# Reading a lysozyme binder, one swap at a time

The target is a lysozyme from Rhodospirillales, possibly one domain of a longer protein. Lysozymes cut the sugar chains of bacterial cell walls. The binder is a 65-residue minibinder, and it covers a surface with two characters.

One part is greasy. The target helix running from Pro71 to Val84 offers Ile72, Ala75 and Leu76, with Leu59, Ile60, Leu68 and Pro69 close by in the same interface. The other part is more polar: Ser24 and Arg27 on one helix, Glu38 and Arg42 in a loop, and Gln78, His79 and Asp80 on the main helix.

Everything here is computed: the structures are predicted, and the verdicts on binding come from scoring those predicted interfaces, not from a measurement.

Target sequence: MSAARYRSGMDEQPTDPAPMAPDSRFRLILAKRLENHEGRVRHAYEDSEGYLTIGVGHLIDKRLGGGLPDPIIDALLQHDIAQVYADLDRNLPDWIALPAGPQMALAEMCFQLGWPRLSGFKKMLAAVAAHDFQTAHDEALDSKWADQTPGRAREVAALFLKTEDDFHADIPA

Starting binder sequence: SIIAKLREARTPEDWEELLDEIYRRLQNMLRTGNMGEMTREQLEEAIRALREFRRRFREEVARRQ

In silico complex, binder last:
């Protein structure tokens, strides 16, 4: 398991404490937050009509006692998180120096949208680069993404405004 | 994301293609060691579960033809 992003988040600035690089605890929190959202839709089906189309509904639809086994879902979640880290490292390399709240917001948006769609949030990303997290929050919500998934978008965008203390206070040591 | 693709698969052909992609990606995680918070044992369990799920899926599809 590579910890390169973990190591590279430790910078040499002397004036303020370095922002926390994404670590094992950050990744655990990210996985739990994504699992909460994806758990409701981790099957391909929301109704029996699509289920009947493939003829294996009791194996796939959790409402009928099926669904992909949890070990597979867990592995896919870790796979997708690794892809998010790779995309952010490649395209927003300074993301590892951001406060934990903004880091989490970017990671969750990248997971949901993919980098191609996230890259279209130009005003938001410029605000993030300027550490103007109020503007980043507002621009994230001024979007088709927020129109399409308003509840999730509000929860995720609120992470831009989390202070280090607030973010860490919500999570057991 | 692969988890997002789960919501889009509708036909047996869609599911076979998706399950094959999942298998390839889990095998790649095992081969490279890029497993996130999973242990090797957990990933091997996931791959075994996927093989069994694919077997049951194929049997069920065949039964309905």
């Amino acid at each position: 398991m590579s910890a390169a992003r973990y190591r590279s988040g430790m910078d040499e600035q002397p004036t303020d404490p370095a922002p926390m690089a994404p670590d094992s605890r950050f990744r655990l929190i990210l996985a739990k937050r994504l699992e909460n959202h994806e758990g409701r839709v981790r099957h391909a089906y929301e109704d029996s009509e699509g289920y009947l189309t493939i003829g294996v509904g009791h194996l796939i639809d959790k409402r009928l006692g099926g669904g992909l086994p949890d070990p597979i879902i867990d592995a896919l979640l870790q796979h997708d998180i690794a892809q998010v880290y790779a995309d952010l490292d490649r395209n927003l390399p300074d993301w590892i120096a951001l406060p934990a709240g903004p880091q989490m917001a970017l990671a969750e948006m990248c997971f949901q949208l993919g980098w191609p769609r996230l890259s279209g949030f130009k005003k938001m990303l410029a605000a993030v680069a300027a550490h103007d997290f109020q503007t980043a929050h507002d621009e994230a919500l001024d979007s088709k993404w927020a129109d399409q998934t308003p509840g999730r978008a509000r929860e995720v965008a609120a992470l831009f405004l989390k202070t280090e203390d607030d973010f860490h206070a919500d999570i057991p040591a | 994301s692969i988890i997002a693709k789960l919501r889009e698969a509708r036909t047996p052909e869609d599911w076979e293609e998706l399950l094959d992609e999942i298998y390839r990606r889990l095998q790649n995680m095992l081969r490279t060691g890029n497993m996130g918070e999973m242990t090797r044992e957990q990933l091997e369990e996931a791959i075994r579960a996927l093989r069994e799920f694919r077997r049951r899926f194929r049997e069920e599809v065949a039964r309905r033809q």

In the starting design, the binder's first helix lies near target Leu76, Leu77 and Asp80, and its Arg7 forms a salt bridge with target Glu38. Its second helix brings Ile22, Leu26 and Met29 to the target's main helix. Its third helix places Phe53 against target Leu59, Leu68 and Pro69. This design is the first template. Each variant below is compared with the template current at that point.

## 1. S1M with L50A

Mutant S1M, L50A; the target binding is predicted to be enhanced. Both swaps carry forward into the template.

Binder residue 1 sits in the loop at the start of the chain. As Ser1 it touches target Asp80. As Met1 it also reaches Gln83, Val84 and Phe111. On the third helix, Leu50 rests against target Ile72, and the smaller Ala50 keeps that contact. Elsewhere, Arg7 adds a packing contact with Glu38, and Phe53 gains one with Leu64.

The longer, nonpolar Met1 plausibly helps by covering more of the target, but the swaps arrive together, so neither can be given the credit.

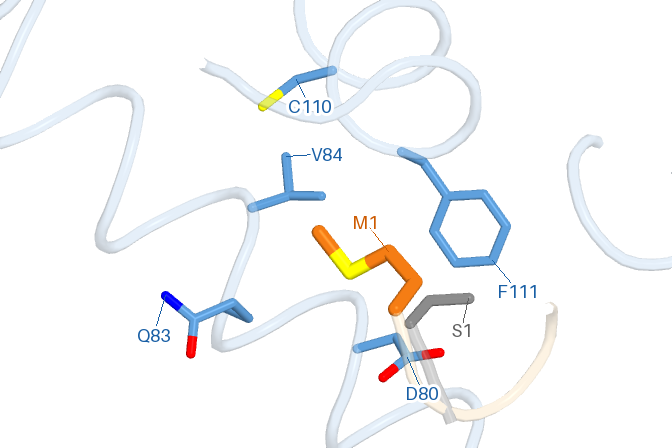
Close-up of S1M, with the old side chain in gray, the new one in orange and target residues Asp80, Gln83, Val84, Cys110 and Phe111 in blue. Each close-up shows one of several predicted models, with close polar atoms joined by dashes; the description keeps to bonds found in a majority of the models.

## 2. M29R

Variant M29R -> predicted affinity loss, and a large one. The template keeps Met29.

Met29 is on the binder's second helix, where it lies against target Gln78 and His79. With Arg29, the prediction no longer settles on a dependable placement of the binder, so there are no new contacts to interpret. Arginine is also long, but it carries a positive charge that methionine lacks. That charge may be what this spot tolerates poorly.

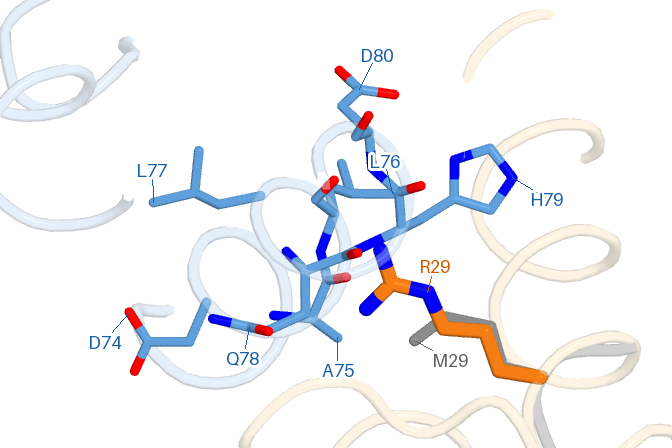
Close-up of M29R laid onto the earlier design's pose, with target residues Asp74, Ala75, Leu76, Leu77, Gln78, His79 and Asp80.

## 3. M29V

In the event of M29V, affinity for the target will probably decrease, again by a wide margin. Met29 stays in the template.

The starting contacts are the same: Met29 against target Gln78 and His79. Val29 is uncharged, so charge cannot be the whole story at this position. Once more the predicted placement is unreliable, and the replacement's contacts can't be read. Valine is shorter than methionine, so a fair inference from both variants is that the site wants a side chain that is both long and uncharged.

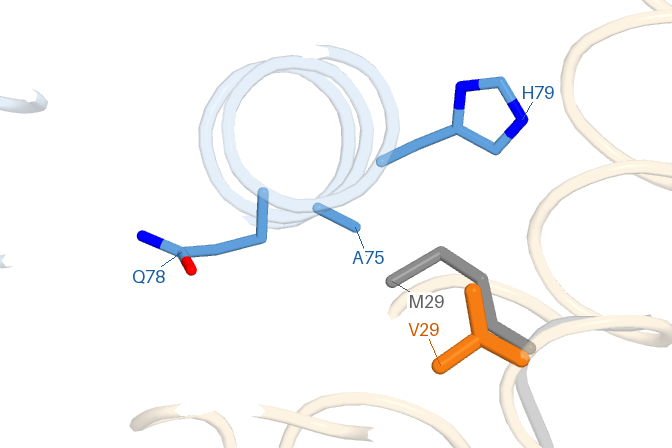
Close-up of M29V laid onto the earlier design's pose, with target residues Ala75, Gln78 and His79.

## 4. E37L

Computed for E37L: tighter binding to the target. The swap joins the template.

Residue 37 is in the loop between the binder's second and third helices. Glu37 hydrogen-bonds to target Ser24 and lies against Ser24, Arg27 and Leu28, while its backbone hydrogen-bonds to Gln78. Leu37 gives up the side-chain hydrogen bond but still covers Arg27 and Leu28, adds contact with Gln78, and keeps the backbone bond. Nearby, Met38 gains target Asp74, while Arg7 loses its packing contact with Glu38.

The likely reason is that a nonpolar side chain suits the neighborhood of Leu28 better than a charged one, even at the price of a hydrogen bond.

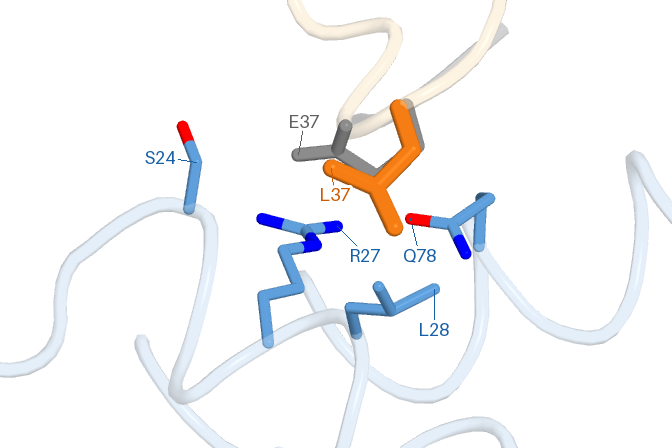
Close-up of E37L, with target residues Ser24, Arg27, Leu28 and Gln78.

## 5. A50V

Computationally, the binder carrying A50V binds comparably to the template. The swap is not carried forward, so Ala50 remains.

This is the third-helix position that already changed from leucine to alanine. Ala50 touches target Ile72, and so does Val50. The one loss is elsewhere, where Met38 no longer contacts Asp74. Both side chains are small and nonpolar, which probably explains why the site accepts either.

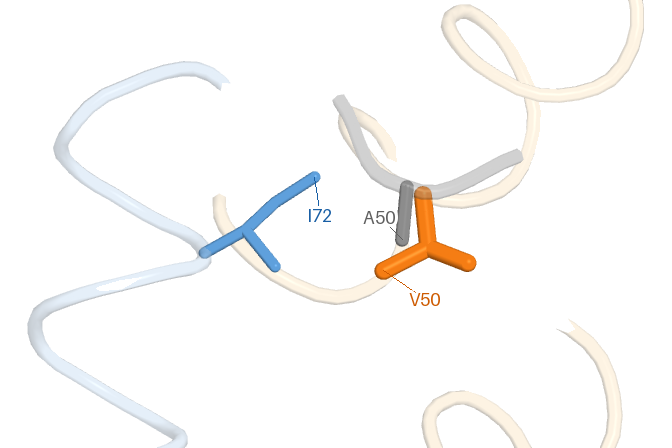
Close-up of A50V, with target residue Ile72.

## 6. I3L

Mutant I3L; the target binding is predicted to be preserved. The template keeps Ile3.

Ile3 is on the binder's first helix, against target Leu76, Leu77 and Phe111, with a backbone hydrogen bond to Asp80. Leu3 keeps the two leucines and the backbone bond but loses Phe111. Since the two side chains match in size and greasiness, an even result is unsurprising, and the Phe111 contact appears to matter little here.

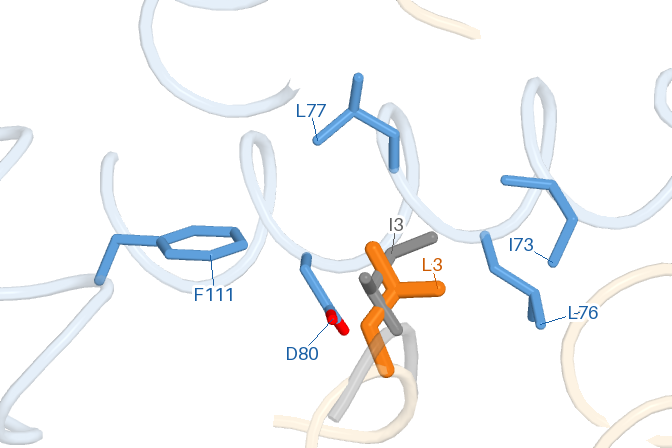
Close-up of I3L, with target residues Ile73, Leu76, Leu77, Asp80 and Phe111.

## 7. L6I

Variant L6I -> predicted affinity gain. Ile6 enters the template.

Residue 6 is one turn further along the first helix. Leu6 lies against target Val41 and Leu68. Ile6 holds both and adds Arg42. The binder's Trp15 also picks up Leu68, while Ile3 lets go of Phe111.

Leucine and isoleucine are equally nonpolar and equal in size, so the benefit probably comes from their different shapes and the slightly broader contact that follows.

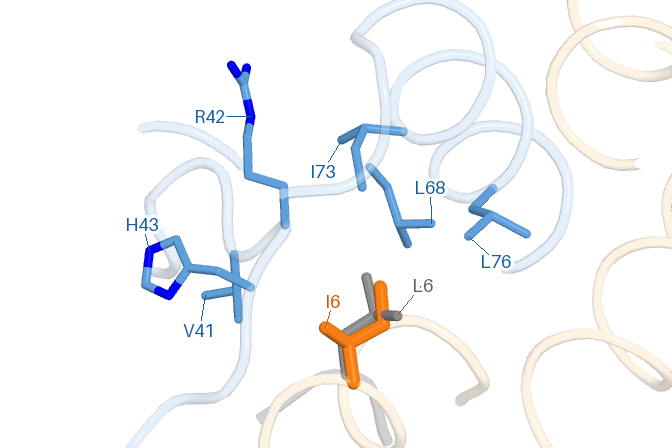
Close-up of L6I, with target residues Val41, Arg42, His43, Leu68, Ile73 and Leu76.

## 8. M1S with L37D

In the event of M1S and L37D together, affinity for the target will probably decrease, and sharply. Neither swap is kept.

In the template, Met1 covers target Asp80, Gln83, Val84 and Phe111. Ser1 keeps only a faint contact with Asp80. In the loop, Leu37 lies against Ser24, Arg27, Leu28 and Gln78, whereas Asp37 retains just the backbone hydrogen bond to Gln78. Two nonpolar side chains give way to shorter, polar ones, and contact shrinks at both ends. That likely underlies the drop, though this variant can't say which swap costs more.

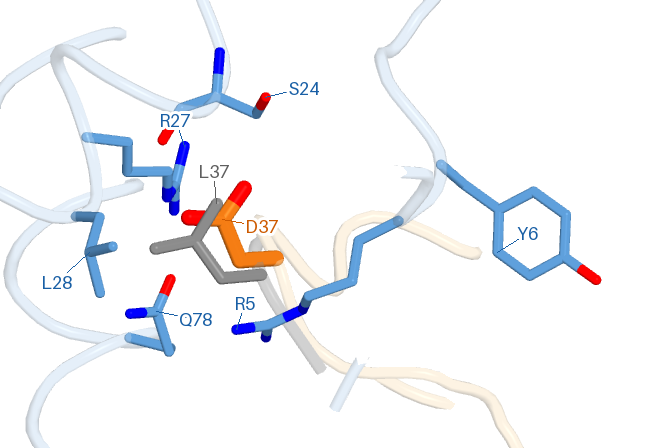
Close-up of L37D, with target residues Arg5, Tyr6, Ser24, Arg27, Leu28 and Gln78.

## 9. L26E

Computed for L26E: much weaker binding to the target. The template retains Leu26.

Leu26 is on the second helix, against target Ala75. Glu26 makes only marginal contact with Ala75 and Ile72. There are gains around it: Trp15 touches Ile54, Ile22 touches Ile72, and Arg25 hydrogen-bonds to His79. There are losses too, as Trp15 leaves Ala44 and Met29 leaves Gln78.

The simplest inference is that a negative charge is a poor match for a nonpolar patch, and that the new contacts nearby don't make up for it.

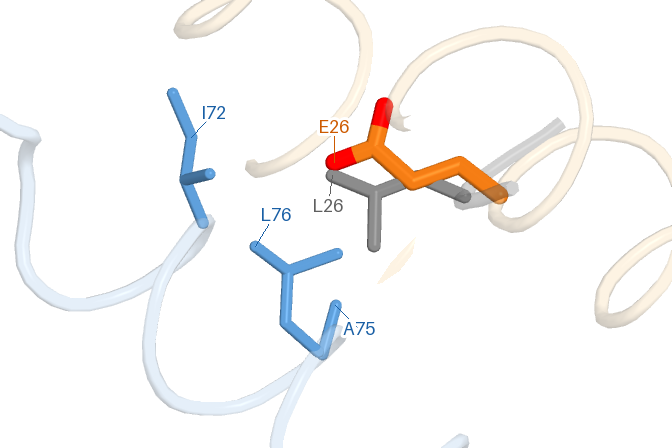
Close-up of L26E, with target residues Ile72, Ala75 and Leu76.

## 10. M38F with E60R

Computationally, the binder carrying M38F and E60R binds far less favorably than the template. Both swaps are dropped.

Met38, in the loop after the second helix, lies against target Asp74, Ala75 and Gln78. Glu60, far along the third helix, touches Val56 and His58. With both residues replaced, the predicted binding position can't be trusted, so the contacts of Phe38 and Arg60 are unknown. One swap adds an aromatic ring and the other reverses a charge. Either could be the culprit, and nothing here separates them.

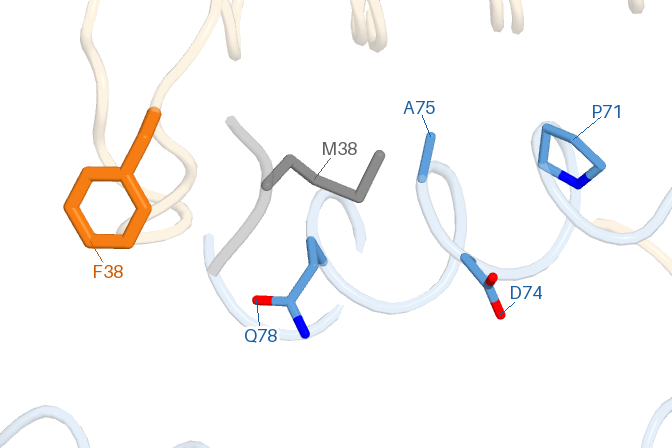
Close-up of M38F laid onto the earlier design's pose, with target residues Pro71, Asp74, Ala75 and Gln78.

## 11. I22K

Mutant I22K; the target binding is predicted to be greatly diminished. Ile22 stays.

Ile22 is on the second helix, facing target Leu76. With Lys22, the model gives no reliable placement, so the new side chain's surroundings remain unknown. Putting a positive charge where a nonpolar residue met a leucine is the probable cause.

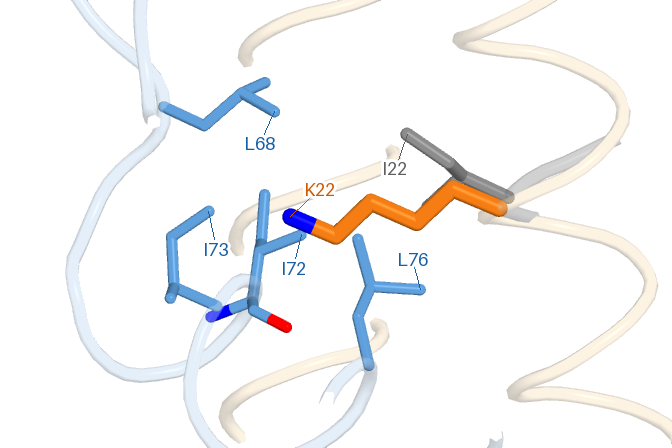
Close-up of I22K laid onto the earlier design's pose, with target residues Leu68, Ile72, Ile73 and Leu76.

## 12. F53Y

Variant F53Y -> predicted affinity loss. The template keeps Phe53.

Phe53 anchors the third helix against target Leu59, Ile60, Gly67, Leu68 and Pro69. Tyr53 holds on to Leu68 and Pro69 and gains Ile54, but loses the rest. Other binder residues retreat as well: Ile6 from Val41, and Trp15 from Ala44 and Ile60. Tyrosine keeps the aromatic ring but adds a polar hydroxyl, which may sit poorly in such a greasy pocket.

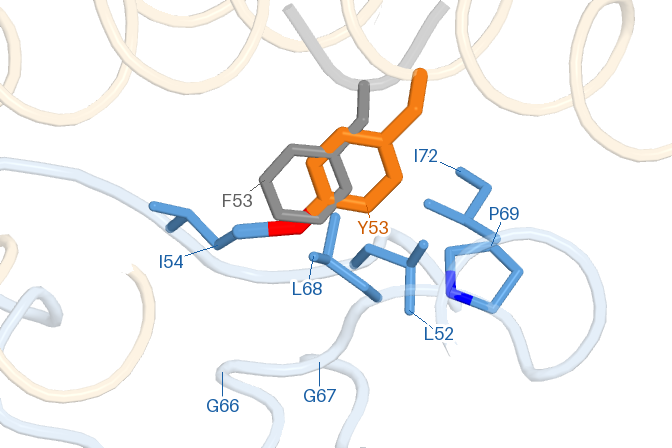
Close-up of F53Y, with target residues Leu52, Ile54, Gly66, Gly67, Leu68, Pro69 and Ile72.

## 13. F53I

In the event of F53I, affinity for the target will probably decrease. Phe53 remains in place.

This time the side chain stays nonpolar but loses its ring. Of Phe53's contacts, Ile53 keeps only target Pro69. Ala46 gains Ile72, but Trp15 loses His43, Arg56 loses Leu59 and Phe57 loses Ile60. Isoleucine is smaller than phenylalanine and probably fills less of the space. Taken with the tyrosine variant, the site seems to want a side chain that is both bulky and fully nonpolar.

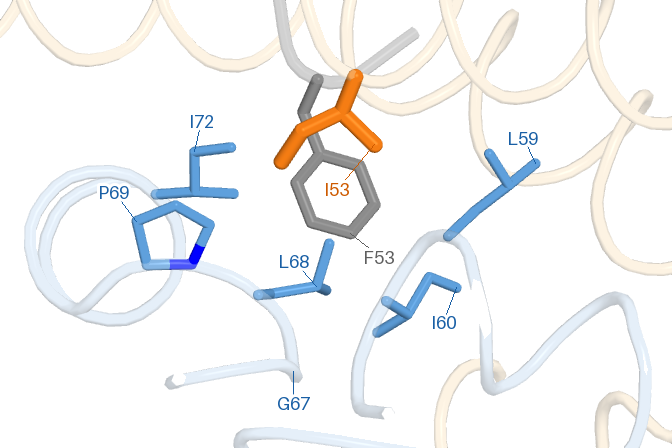
Close-up of F53I, with target residues Leu59, Ile60, Gly67, Leu68, Pro69 and Ile72.

## 14. I22L with R25M

Computed for I22L and R25M: far weaker binding to the target. The template keeps Ile22 and Arg25.

Locally, contact grows. Ile22 touches target Leu76, while Leu22 touches Leu76 and Ile72. Arg25 touches His79, while Met25 adds Ala75 and Leu76. But the whole binder shifts. Ala49 gains Pro69, Met1 loses Gln83 and Val84, and Ile2 loses its backbone hydrogen bond to Asp80. The losses at the first helix may outweigh the local gains. The pair alone doesn't show which swap is responsible.

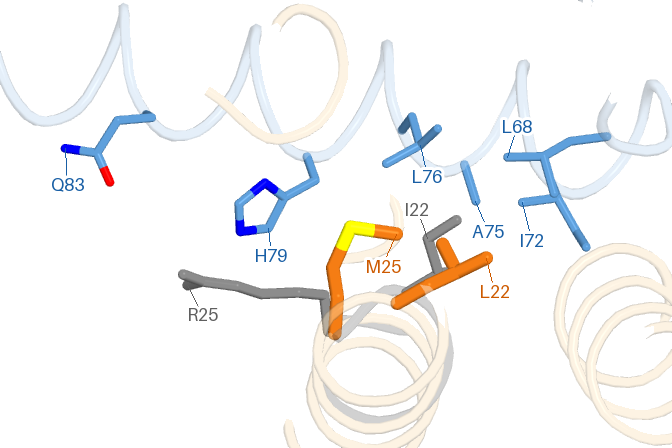
Close-up of I22L and R25M, with target residues Leu68, Ile72, Ala75, Leu76, His79 and Gln83.

## 15. M1E

Computationally, the binder carrying M1E binds unfavorably compared with the template. Met1 is retained.

Met1 covers target Asp80, Gln83, Val84 and Phe111. Glu1 is left with a backbone hydrogen bond to Asp80. Ile6 gains His43 and a backbone-to-backbone hydrogen bond with Ala44, and Arg10 also reaches Ala44. Against that, Trp15 loses Ala44, Leu26 loses Ala75 and Phe53 loses Leu59. A negative side chain beside the target's own negative Asp80 is a likely handicap, as is the lost nonpolar cover.

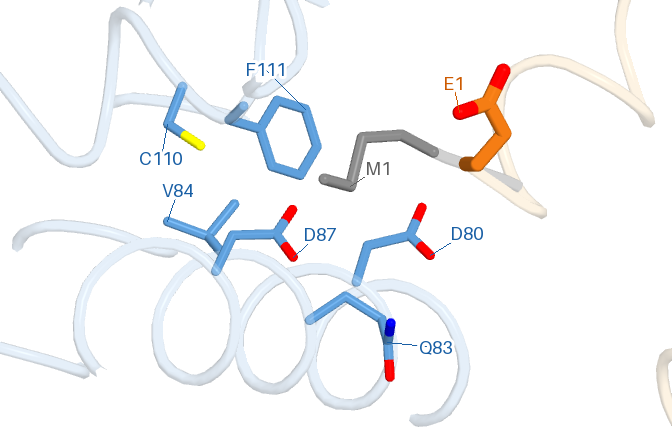
Close-up of M1E, with target residues Asp80, Gln83, Val84, Asp87, Cys110 and Phe111.

## 16. L37F

Mutant L37F; the target binding is predicted to be strongly diminished. Leu37 stays in the template.

Leu37 and Phe37 show the same contacts: target Ser24, Arg27, Leu28 and Gln78, plus the backbone hydrogen bond to Gln78. Arg25 even gains a hydrogen bond to His79, and Glu60 gains Leu59. The contacts therefore don't explain the drop. The larger aromatic ring may simply fit this loop less well, but that is a guess.

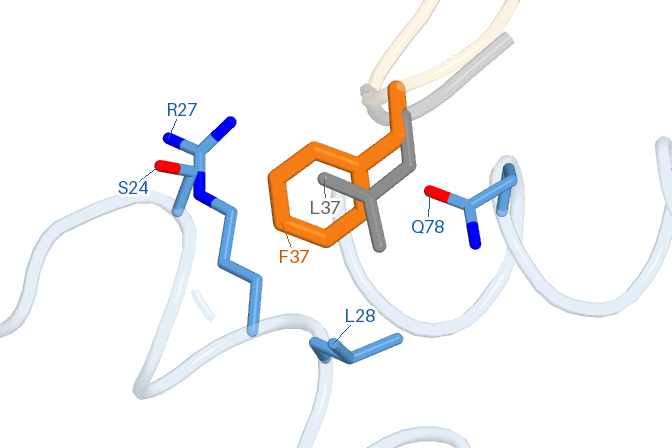
Close-up of L37F, with target residues Ser24, Arg27, Leu28 and Gln78.

## 17. I22L

Variant I22L -> predicted affinity loss, and a large one. Ile22 is kept.

On its own, Leu22 loses target Leu76 and only grazes Ile72, while Leu37 loses Ser24. Leucine has the same size and polarity as isoleucine, so side-chain shape is the likely difference. This variant also clarifies the earlier pair: I22L is enough to cause a large predicted loss without R25M, whose own effect stays unknown.

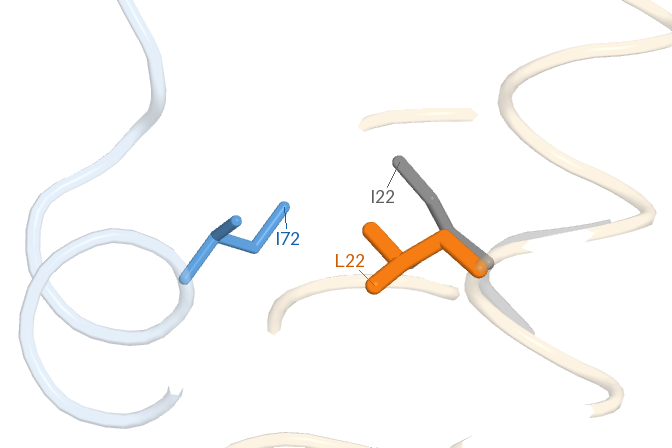
Close-up of I22L, with the old binder laid onto the new pose and target residue Ile72.

## The design that comes out on top

The best design overall is the template carrying S1M, L50A, E37L and L6I. It is predicted to bind far better than the starting design, and its modelled interface is confident.

Final binder sequence: MIIAKIREARTPEDWEELLDEIYRRLQNMLRTGNMGLMTREQLEEAIRAAREFRRRFREEVARRQ

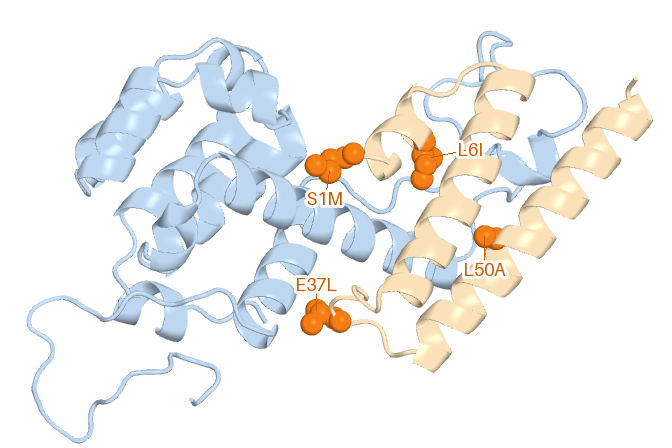
The whole final complex, with the target in pale blue, the binder in pale orange and the side chains that differ from the start as orange spheres.

## What this target wants from a binder

The predictions favor nonpolar side chains of specific shape along the target's main helix. Against Leu76, they favor isoleucine at binder position 22, where lysine and even leucine cost a lot. Against Ala75, they favor leucine at 26 over glutamate. Beside Gln78 and His79, they favor methionine at 29, with neither arginine's charge nor valine's shortness.

Near target Leu59, Leu68 and Pro69, phenylalanine at 53 does better than tyrosine or isoleucine, so aim for bulk without added polarity. Isoleucine at 6 is preferred to leucine beside Val41, Arg42 and Leu68.

At the edges, greasy residues also do well. Leucine at 37 beats glutamate near Arg27 and Leu28, but phenylalanine there is predicted to be much worse, so more bulk is not automatically better. Methionine at 1 beats glutamate near Asp80 and Phe111. Its advantage over serine is likely but not isolated, because serine was only ever compared alongside another swap.

Some positions are forgiving: isoleucine or leucine at 3, and alanine or valine at 50. Others stay open. M38F, E60R and R25M were each tried only in pairs, so their separate effects are unknown. The salt bridge between binder Arg7 and target Glu38 persists into the final design but was never tested.

Above all, the predictions advise against placing charge on the greasy center of this surface, and against assuming that similar side chains are interchangeable. Counting contacts is not enough either, since a variant can keep them all and still be predicted to bind worse.